# Fitting a minibinder to a greasy patch on AurF

How do you cover a patch of aromatic and aliphatic side chains that has positive charges at its rim? That is the problem posed by this mostly helical site on AurF, a p-aminobenzoate N-oxygenase from Nocardiaceae. All structures and outcomes here are computed predictions, untested by experiment.

Target sequence: MTTSGSDAIFETLLESAKRLSFDSRDPLVCQPDSDGAELHGMTPEWSPLFGTATWDSMTEPDRVRLTRSEVAQFLGVGIWLEVGLQVALLRACHSADPARPDVKFLFNECADENLHSLMFVNVIDSIGSHFYRRDRSLDFFGWLFRTIAWEEVTYGIVLAGEEIFDVMQRDWMASEDVAAPIRRACYIHVVEEARHMAYARQQIRTRLTKISRVRRFISTLIIAMGTHLIAKSLINRRMYEDLGMDWKIVGPEIAANEHHRIMFRRAAEPFIEFLSKEGLLNFGARWIYRKSNLL

Starting binder, 79 residues: MKRRRITKEEFEEVLDEYSKDLAEEFREELRELYKAIEEEGKPDDPEFANTLKILGFMMKRMFGEEALPLYIIDNKLFD

Co-folded model of the target and the binder:
């Protein structure tokens, strides 16, 4: 059971949840795409192809179709992470006192995450897109992470995804170039994920006071590797091939795209700053984040 | 089969053999890890040992040989 000051933080988060929760099952929350296929799925600058020769050669309708598929890929990764988080956290609290404020907040978080997943499924359908199958190697590594992830590692990897998507979604929700259903869903998610990020940060800080220096060193590397897996999963060869693109051309263009590297580094800045402040950023982790375009 | 604790001399030999081409900053971090093991002991539960093996496997598969100093050290330091 959490004691003293930690309970107050979770009680504050629970009060915030009462005041600022949305129900994505309500038709008024999930609005139809009134613009048809004329607006993007994400701010164009967030496309891994933005600024490449392939992007420059595309018509605007083709760019719209591209970004509507790319946002489906990104949000599908988000759902995958959110489901993995719930599995890990519910396993950890199976025998806990359900009245603890941190456990009560977890129940609220799981409810929010399931509603977020349903919202994103409906939104992706509303813009005429669909989710793409992940590479089997990514699913295998995801299973390995769920098998070995300690409490601070689980929160760290989830925070990585939440912080990165938060930066992206704040741009998307504010852009007139982005389809209205996407903007609305991102707004709802950004508002509600602030609580989830605060929860994850607090749980990480609490664990860091209890684990050995050896464990901290290893957890630092596992978080970096999990974050690398997240970043790698955002780029899906199958999605680009489904759009009729030649991966022999597009893959190398994405890999060489300096604009893409800058955008991903920007997305990761709040997360990297948190890790640095908490002592979760050693040389090995920095090397991994550079390989991921996140540092 | 458990192995005896690695001596400082044996650790430096492992470091020289497997990490001599790596940045000195990372080599110093590995020395600090060895020191932490000496002062606090290694975690002794089987879950920790299994995690280290899986981490090493993942690093090698994701990054190849150039990125695996921890994998190498884990297989030599935490026996």
């Amino acid at each position: 059971m959490t004691t003293s000051g930690s309970d107050a933080i979770f009680e504050t988060l629970l009060e915030s949840a009462k005041r600022l929760s949305f129900d994505s099952r309500d038709p008024l929350v999930c609005q139809p795409d009134s613009d048809g296929a004329e607006l993007h799925g994400m701010t164009p600058e967030w496309s891994p192809l933005f600024g490449t020769a392939t992007w420059d050669s595309m018509t605007e309708p083709d760019r719209v179709r591209l970004t509507r598929s790319e946002v489906a890929q990104f949000l599908g990764v988000g759902i995958w992470l959110e489901v993995g988080l719930q599995v890990a956290l519910l396993r950890a609290c199976h025998s806990a006192d359900p009245a603890r404020p941190d456990v009560k907040f977890l129940f609220n978080e799981c409810a929010d995450e399931n509603l977020h997943s349903l919202m994103f499924v409906n939104v992706i359908d509303s813009i005429g897109s669909h989710f793409y199958r992940r590479d089997r190697s990514l699913d295998f590594f995801g299973w390995l992470f769920r098998t070995i992830a300690w409490e601070e590692v689980t929160y760290g990897i989830v925070l990585a995804g939440e912080e990165i998507f938060d930066v992206m979604q704040r741009d998307w929700m504010a852009s007139e170039d982005v389809a209205a259903p996407i903007r609305r869903a991102c707004y709802i998610h950004v508002v509600e994920e602030a609580r989830h990020m605060a929860y994850a940060r607090q749980q990480i800080r609490t664990r860091l006071t209890k684990i050995s220096r050896v464990r901290r060193f290893i957890s630092t590397l596992i978080i970096a590797m999990g974050t690398h897996l997240i970043a790698k999963s955002l780029i899906n060869r199958r999605m680009y091939e489904d759009l009729g693109m030649d991966w022999k051309i597009v893959g190398p263009e994405i890999a060489a795209n300096e604009h893409h590297r800058i955008m991903f580094r920007r997305a990761a800045e709040p997360f990297i700053e948190f890790l640095s402040k908490e002592g979760l950023l050693n040389f090995g982790a920095r090397w991994i984040y550079r390989k991921s375009n996140l540092l | 089969m458990k192995r005896r604790r690695i001596t400082k001399e044996e650790f430096e030999e492992v470091l020289d053999e497997y990490s001599k081409d790596l940045a000195e900053e990372f080599r110093e971090e590995l020395r600090e890890l060895y020191k932490a093991i000496e002062e606090e002991g290694k975690p002794d539960d089987p879950e920790f040992a299994n995690t280290l093996k899986i981490l090493g496997f993942m690093m090698k598969r994701m990054f190849g040989e150039e990125a695996l100093p921890l994998y190498i050290i884990d297989n030599k330091l935490f026996d």

Each variant edits the template, meaning the best binder so far. Below, two-digit residue numbers belong to the binder and three-digit numbers to the target.

## Variant 1

Q: Is p.Glu40Lys with p.Phe78Arg worth pursuing?

A: No, predicted binding is far worse. In the template, Glu40 forms a salt bridge and a backbone hydrogen bond with target Arg213, while Phe78 rests on Val214. The variant has no reliable pose, but two new positive charges near an arginine plausibly cause repulsion.

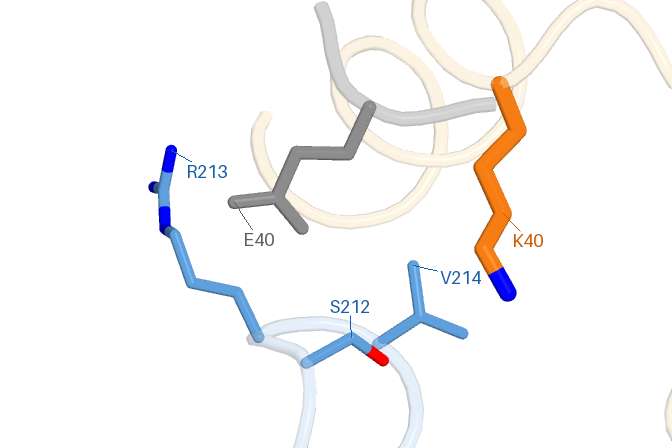
Binder edit p.Glu40Lys, old side chain gray and new orange, with target Ser212, Arg213 and Val214 in blue. These views use one predicted model apiece and draw its polar contacts as dashes; only those that persist from model to model count as bonds in the text.

## Variant 2

Q: Do p.Glu40Gly and p.Phe78His make the binder less sticky?

A: Yes, far less in the prediction, and no dependable pose emerges. Glycine cannot form the salt bridge to target Arg213 and tends to loosen helices, while histidine offers Val214 a more polar partner. Either could be responsible.

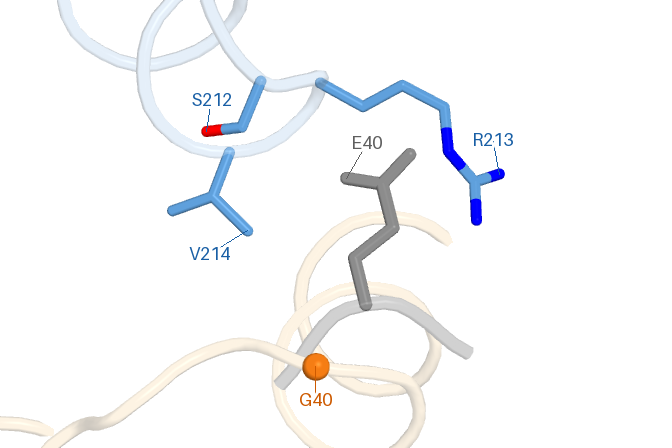
Edit p.Glu40Gly beside target Ser212, Arg213 and Val214.

## Variant 3

Q: Do p.Phe48Lys and p.Leu55Ile damage the interface?

A: Yes, binding is expected to suffer greatly. The template's Phe48 lies against target Trp150, Val214 and Ile218, and Leu55 against Ile222. The new pose is uncertain. A charge in such oily surroundings is the likelier culprit, though neither edit is tested alone.

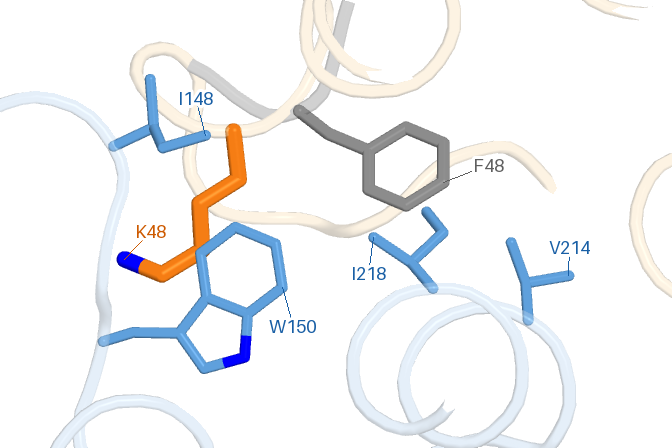
Edit p.Phe48Lys with target Ile148, Trp150, Val214 and Ile218.

## Variant 4

Q: Before p.Glu25Gln and p.Glu39Tyr go on the order sheet, do they hurt binding?

A: Yes, modelled binding falls steeply, leaving no trustworthy pose. Glu25 pairs with target Arg286 and Glu39 with Arg213, so removing both charges may cost attraction at the rim.

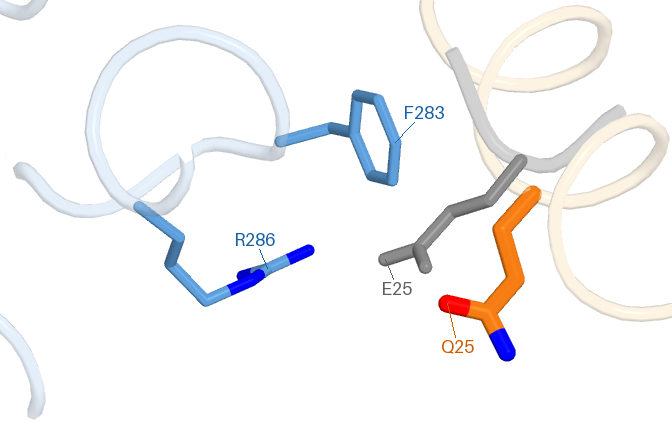
Edit p.Glu25Gln near target Phe283 and Arg286.

## Variant 5

Q: Is p.Glu29Gln with p.Phe63Lys worth following up?

A: No, computed binding is far worse, so the start remains the template. There, Glu29 hydrogen-bonds to the backbone of target Phe283, and Phe63 nestles among Met225, His228, Trp287, Ile288 and Lys291. The variant cannot be placed reliably, but lysine probably suits that largely nonpolar pocket poorly.

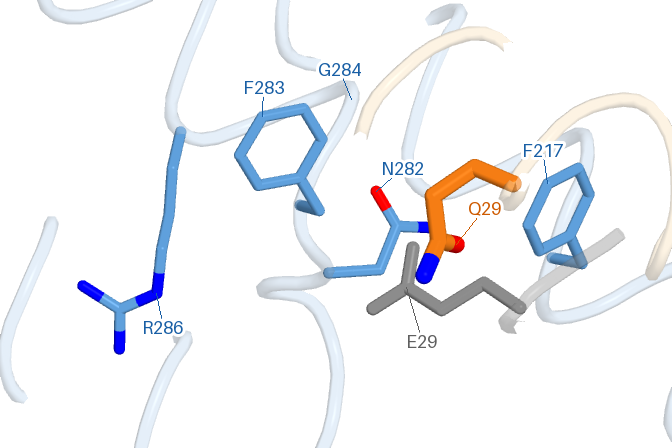
Edit p.Glu29Gln with target Phe217, Asn282, Phe283, Gly284 and Arg286.

## Variant 6

Q: With p.Met59Leu and p.Asp74Phe, does the binder lose stickiness?

A: No, it is predicted to be far stickier and becomes the template. Leu59 keeps methionine's contact with target Met225. Asp74 has no steady partner, whereas Phe74 grazes Phe217 and Leu221. Elsewhere, Glu29 gains a hydrogen bond to the Gly284 backbone, while Glu25 and Glu40 lose their salt bridges. Replacing a charge beside a greasy surface may help, but the two edits cannot be separated.

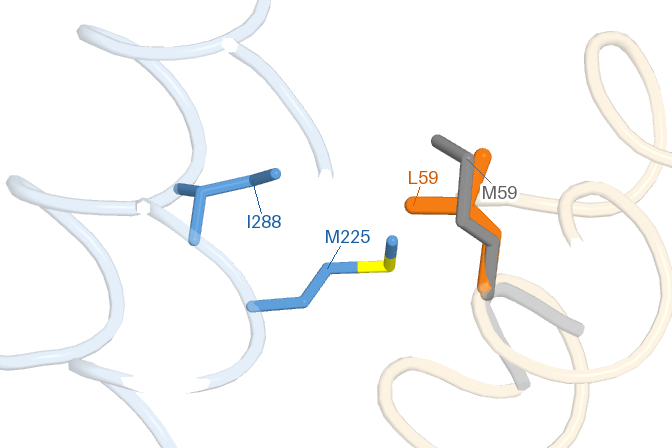
Edit p.Met59Leu beside target Met225 and Ile288.

## Variant 7

Q: Would p.Glu25Asp and p.Phe74Asn harm the interface?

A: Yes, predicted binding drops sharply. The shorter Asp25 loses its hold on target Phe283, and Asn74 only brushes Leu221, no longer reaching Phe217. This fits a preference for a nonpolar residue at 74, although shortening Glu25 may matter too.

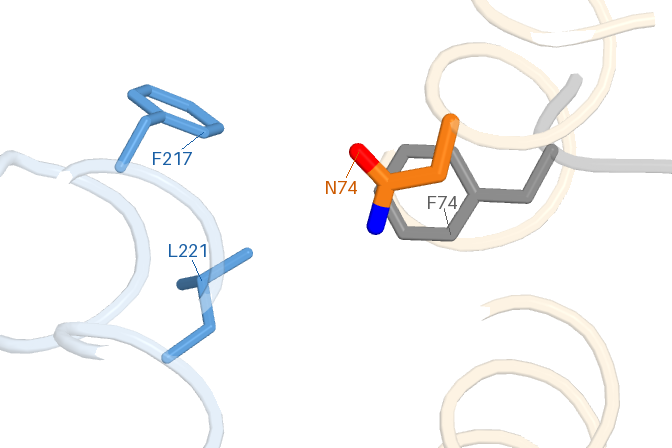
Edit p.Phe74Asn near target Phe217 and Leu221.

## Variant 8

Q: If I order p.Leu33Ile with p.Leu59Ile, does binding suffer?

A: Yes, it is computed to be worse. Both positions keep their target partners, Phe217 and Met225 respectively, but Glu29 and Glu40 lose hydrogen bonds to Gly284 and Ser212. Isoleucine branches closer to the backbone than leucine, which may shift how the helices sit.

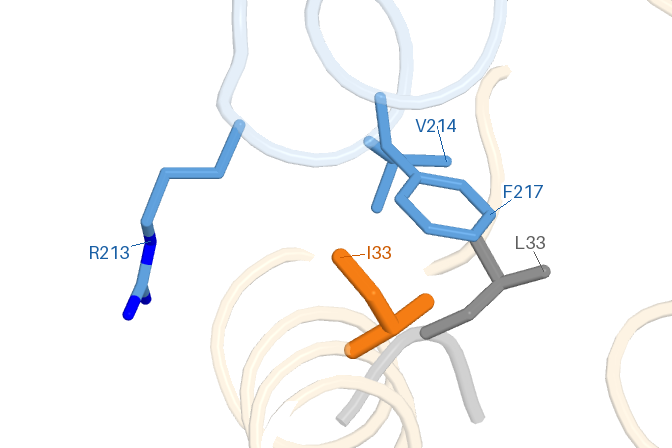
Edit p.Leu33Ile with target Arg213, Val214 and Phe217.

## Variant 9

Q: Is p.Arg61Lys with p.Met62Leu worth pursuing?

A: Not for binding, which is predicted to be about the same, so the template stays. Lys61 still leans on target Phe141. Leu62 retains Phe141, Met225 and His228 while losing Leu229. Similar chemistry seems to suffice here.

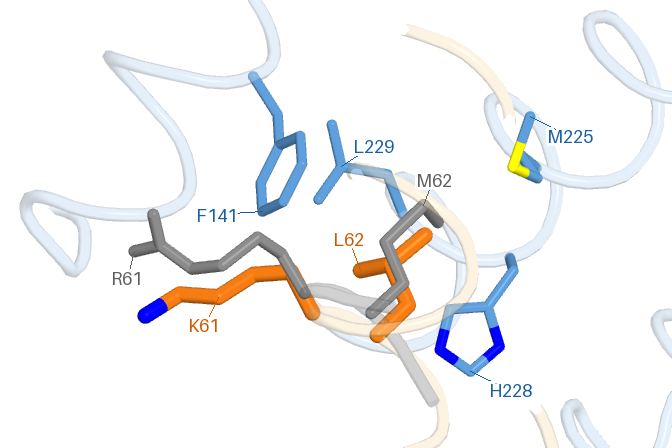
Edits p.Met62Leu and p.Arg61Lys with target Phe141, Met225, His228 and Leu229.

## Variant 10

Q: Do p.Thr51Phe and p.Met62Ser loosen the binder's grip?

A: No, the modelled grip is about equal, and the template is kept. Thr51 touches target Trp150, while Phe51 also reaches Ile148 and Ile218. The small Ser62 loses Phe141 and only skims Met225, His228 and Leu229. A gain may offset a loss, or neither edit may matter much.

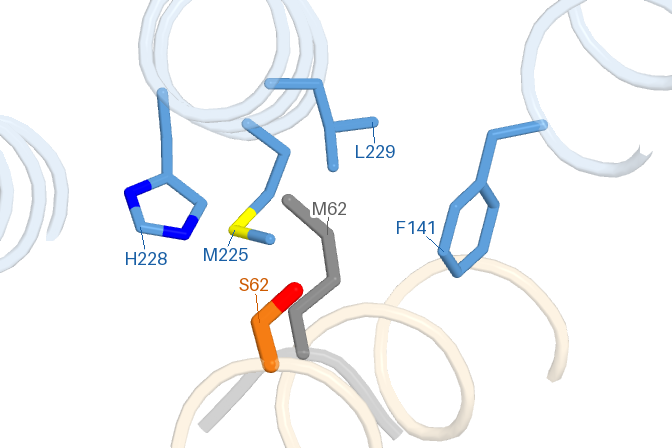
Edit p.Met62Ser with target Phe141, Met225, His228 and Leu229.

## Variant 11

Q: Do p.Phe48Ile and p.Leu55Val damage the interface?

A: No, binding is expected to benefit, and this becomes the template. Ile48 keeps the ring's contacts with target Val214 and Ile218. Val55 stays on Met225 and trades Leu221 for Ile222, while Glu40 regains its salt bridge to Arg213. Smaller nonpolar side chains may let this helix settle more comfortably.

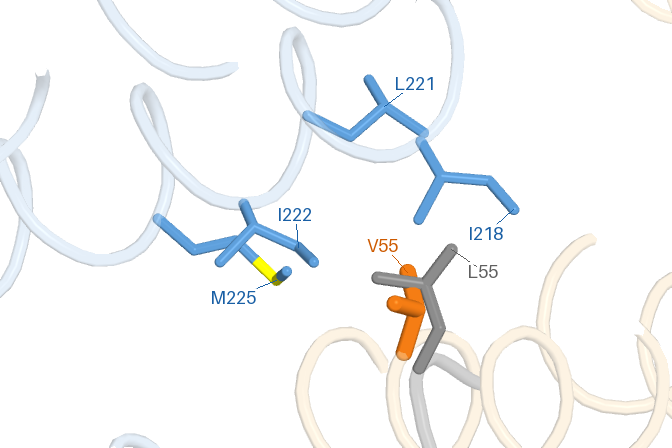
Edit p.Leu55Val with target Ile218, Leu221, Ile222 and Met225.

## Variant 12

Q: Before I order p.Glu25Arg with p.Arg61Lys, do they hurt binding?

A: Yes, predicted binding is worse. Position 25 still touches target Phe283, and position 61 moves from Phe140 to Phe141, so the contacts explain little. Because Lys61 is tolerated in variant 9, suspicion falls on Arg25, whose charge may sit badly near target Arg286.

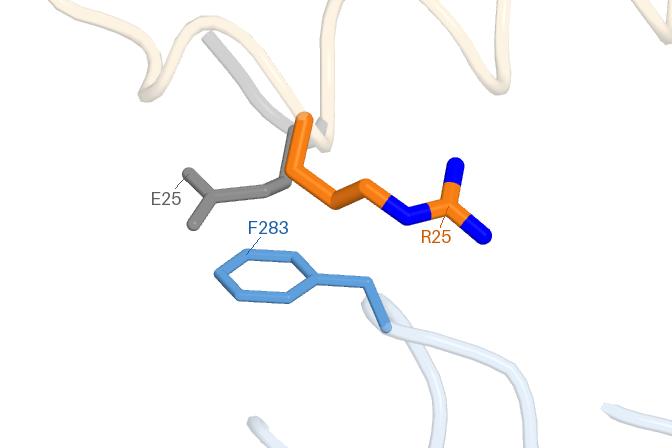
Edit p.Glu25Arg beside target Phe283.

## Variant 13

Q: Is p.Glu25Ser with p.Phe63Asp worth taking further?

A: No, computed binding is far worse. Ser25 scarcely reaches target Phe283. Where Phe63 fits against His228, Trp287, Ile288 and Lys291, Asp63 merely grazes Lys291. Even a charge complementary to that lysine seems a poor substitute for the ring, though Ser25 may share the blame.

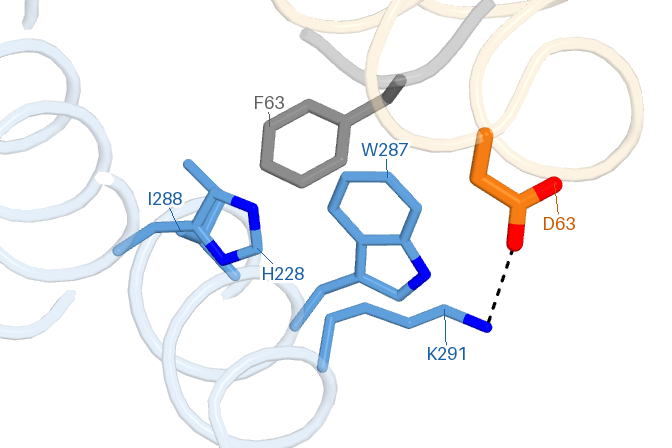
Edit p.Phe63Asp with target His228, Trp287, Ile288 and Lys291.

## Variant 14

Q: With p.Leu33Tyr and p.Leu52Ala, is the binder less sticky?

A: Yes, it is modelled as less sticky. Tyr33 keeps target Phe217 and adds Val214 and Ile218, but Ile48 loses those last two, and Ala52 retains little of leucine's contact with Ile218. The tyrosine may displace useful packing, or the alanine may leave a gap.

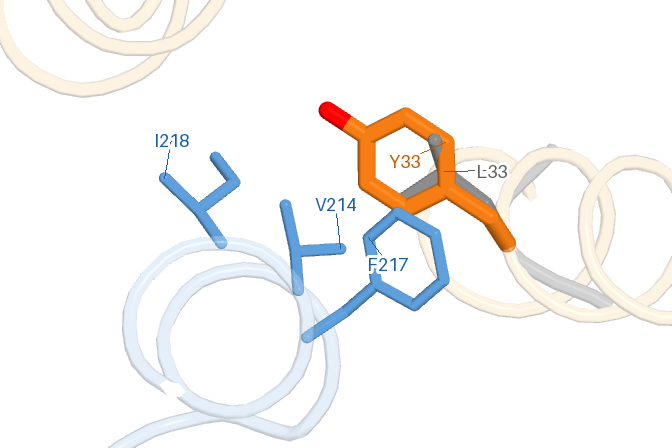
Edit p.Leu33Tyr with target Val214, Phe217 and Ile218.

## Variant 15

Q: Would p.Glu17Lys and p.Ser19Gly harm the interface?

A: No, binding is expected to hold about level, and the template stays. Neither position has a steady target contact before or after, which probably explains the indifference.

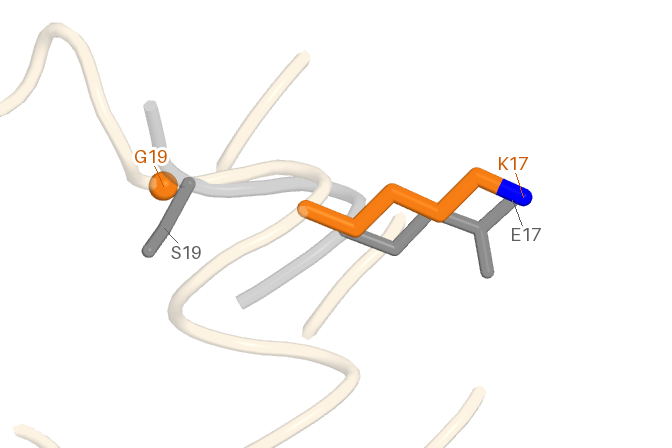
Edits p.Glu17Lys and p.Ser19Gly, with no target residue close enough to draw.

## Variant 16

Q: Before p.Ile48Met and p.Phe63Arg go on the order sheet, do they hurt binding?

A: Yes, predicted binding suffers greatly. Met48 keeps target Ile218 and exchanges Val214 for Trp150 and Arg215. Arg63 gives up the ring's pocket and only brushes Lys291, a like charge. The resemblance to variants 5 and 13 points toward position 63, without isolating it.

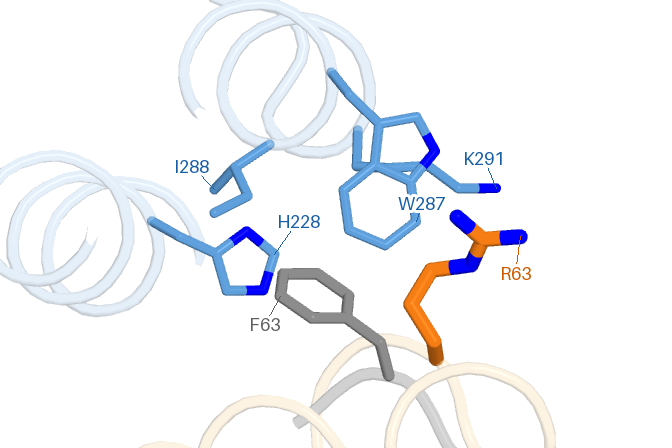
Edit p.Phe63Arg with target His228, Trp287, Ile288 and Lys291.

## What this target wants

The best design is variant 11, carrying p.Phe48Ile, p.Leu55Val, p.Met59Leu and p.Asp74Phe. It is predicted to bind far better than the start, with a confidently modelled interface.

Final sequence: MKRRRITKEEFEEVLDEYSKDLAEEFREELRELYKAIEEEGKPDDPEIANTLKIVGFMLKRMFGEEALPLYIIFNKLFD

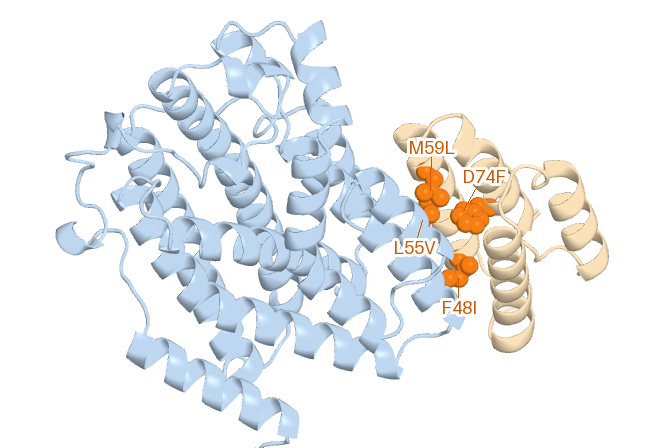
The final complex, target pale blue and binder pale orange, with side chains that differ from the start as orange spheres.

Since all edits come in pairs, preferences at single positions are inferences. The predictions favor a nonpolar binder face of moderate bulk: Leu33 on target Phe217, Ile48 and Leu52 on Ile218, and Val55 and Leu59 on Met225. They also favor two rings, Phe63 beside target Trp287 and Phe74 beside Leu221.

At the rim they favor glutamates, with Glu39 and Glu40 facing target Arg213, Glu25 against Phe283, and Glu29 bonding to the backbone of Phe283 and Gly284. Binder positions 17, 19, 51, 61 and 62 appear more forgiving.

The predictions argue against charges at 48 or 63, a polar residue at 74, and neutralizing or reversing the rim's acids. Nor do they consistently reward extra bulk, so choose side chains that fit alongside their neighbors.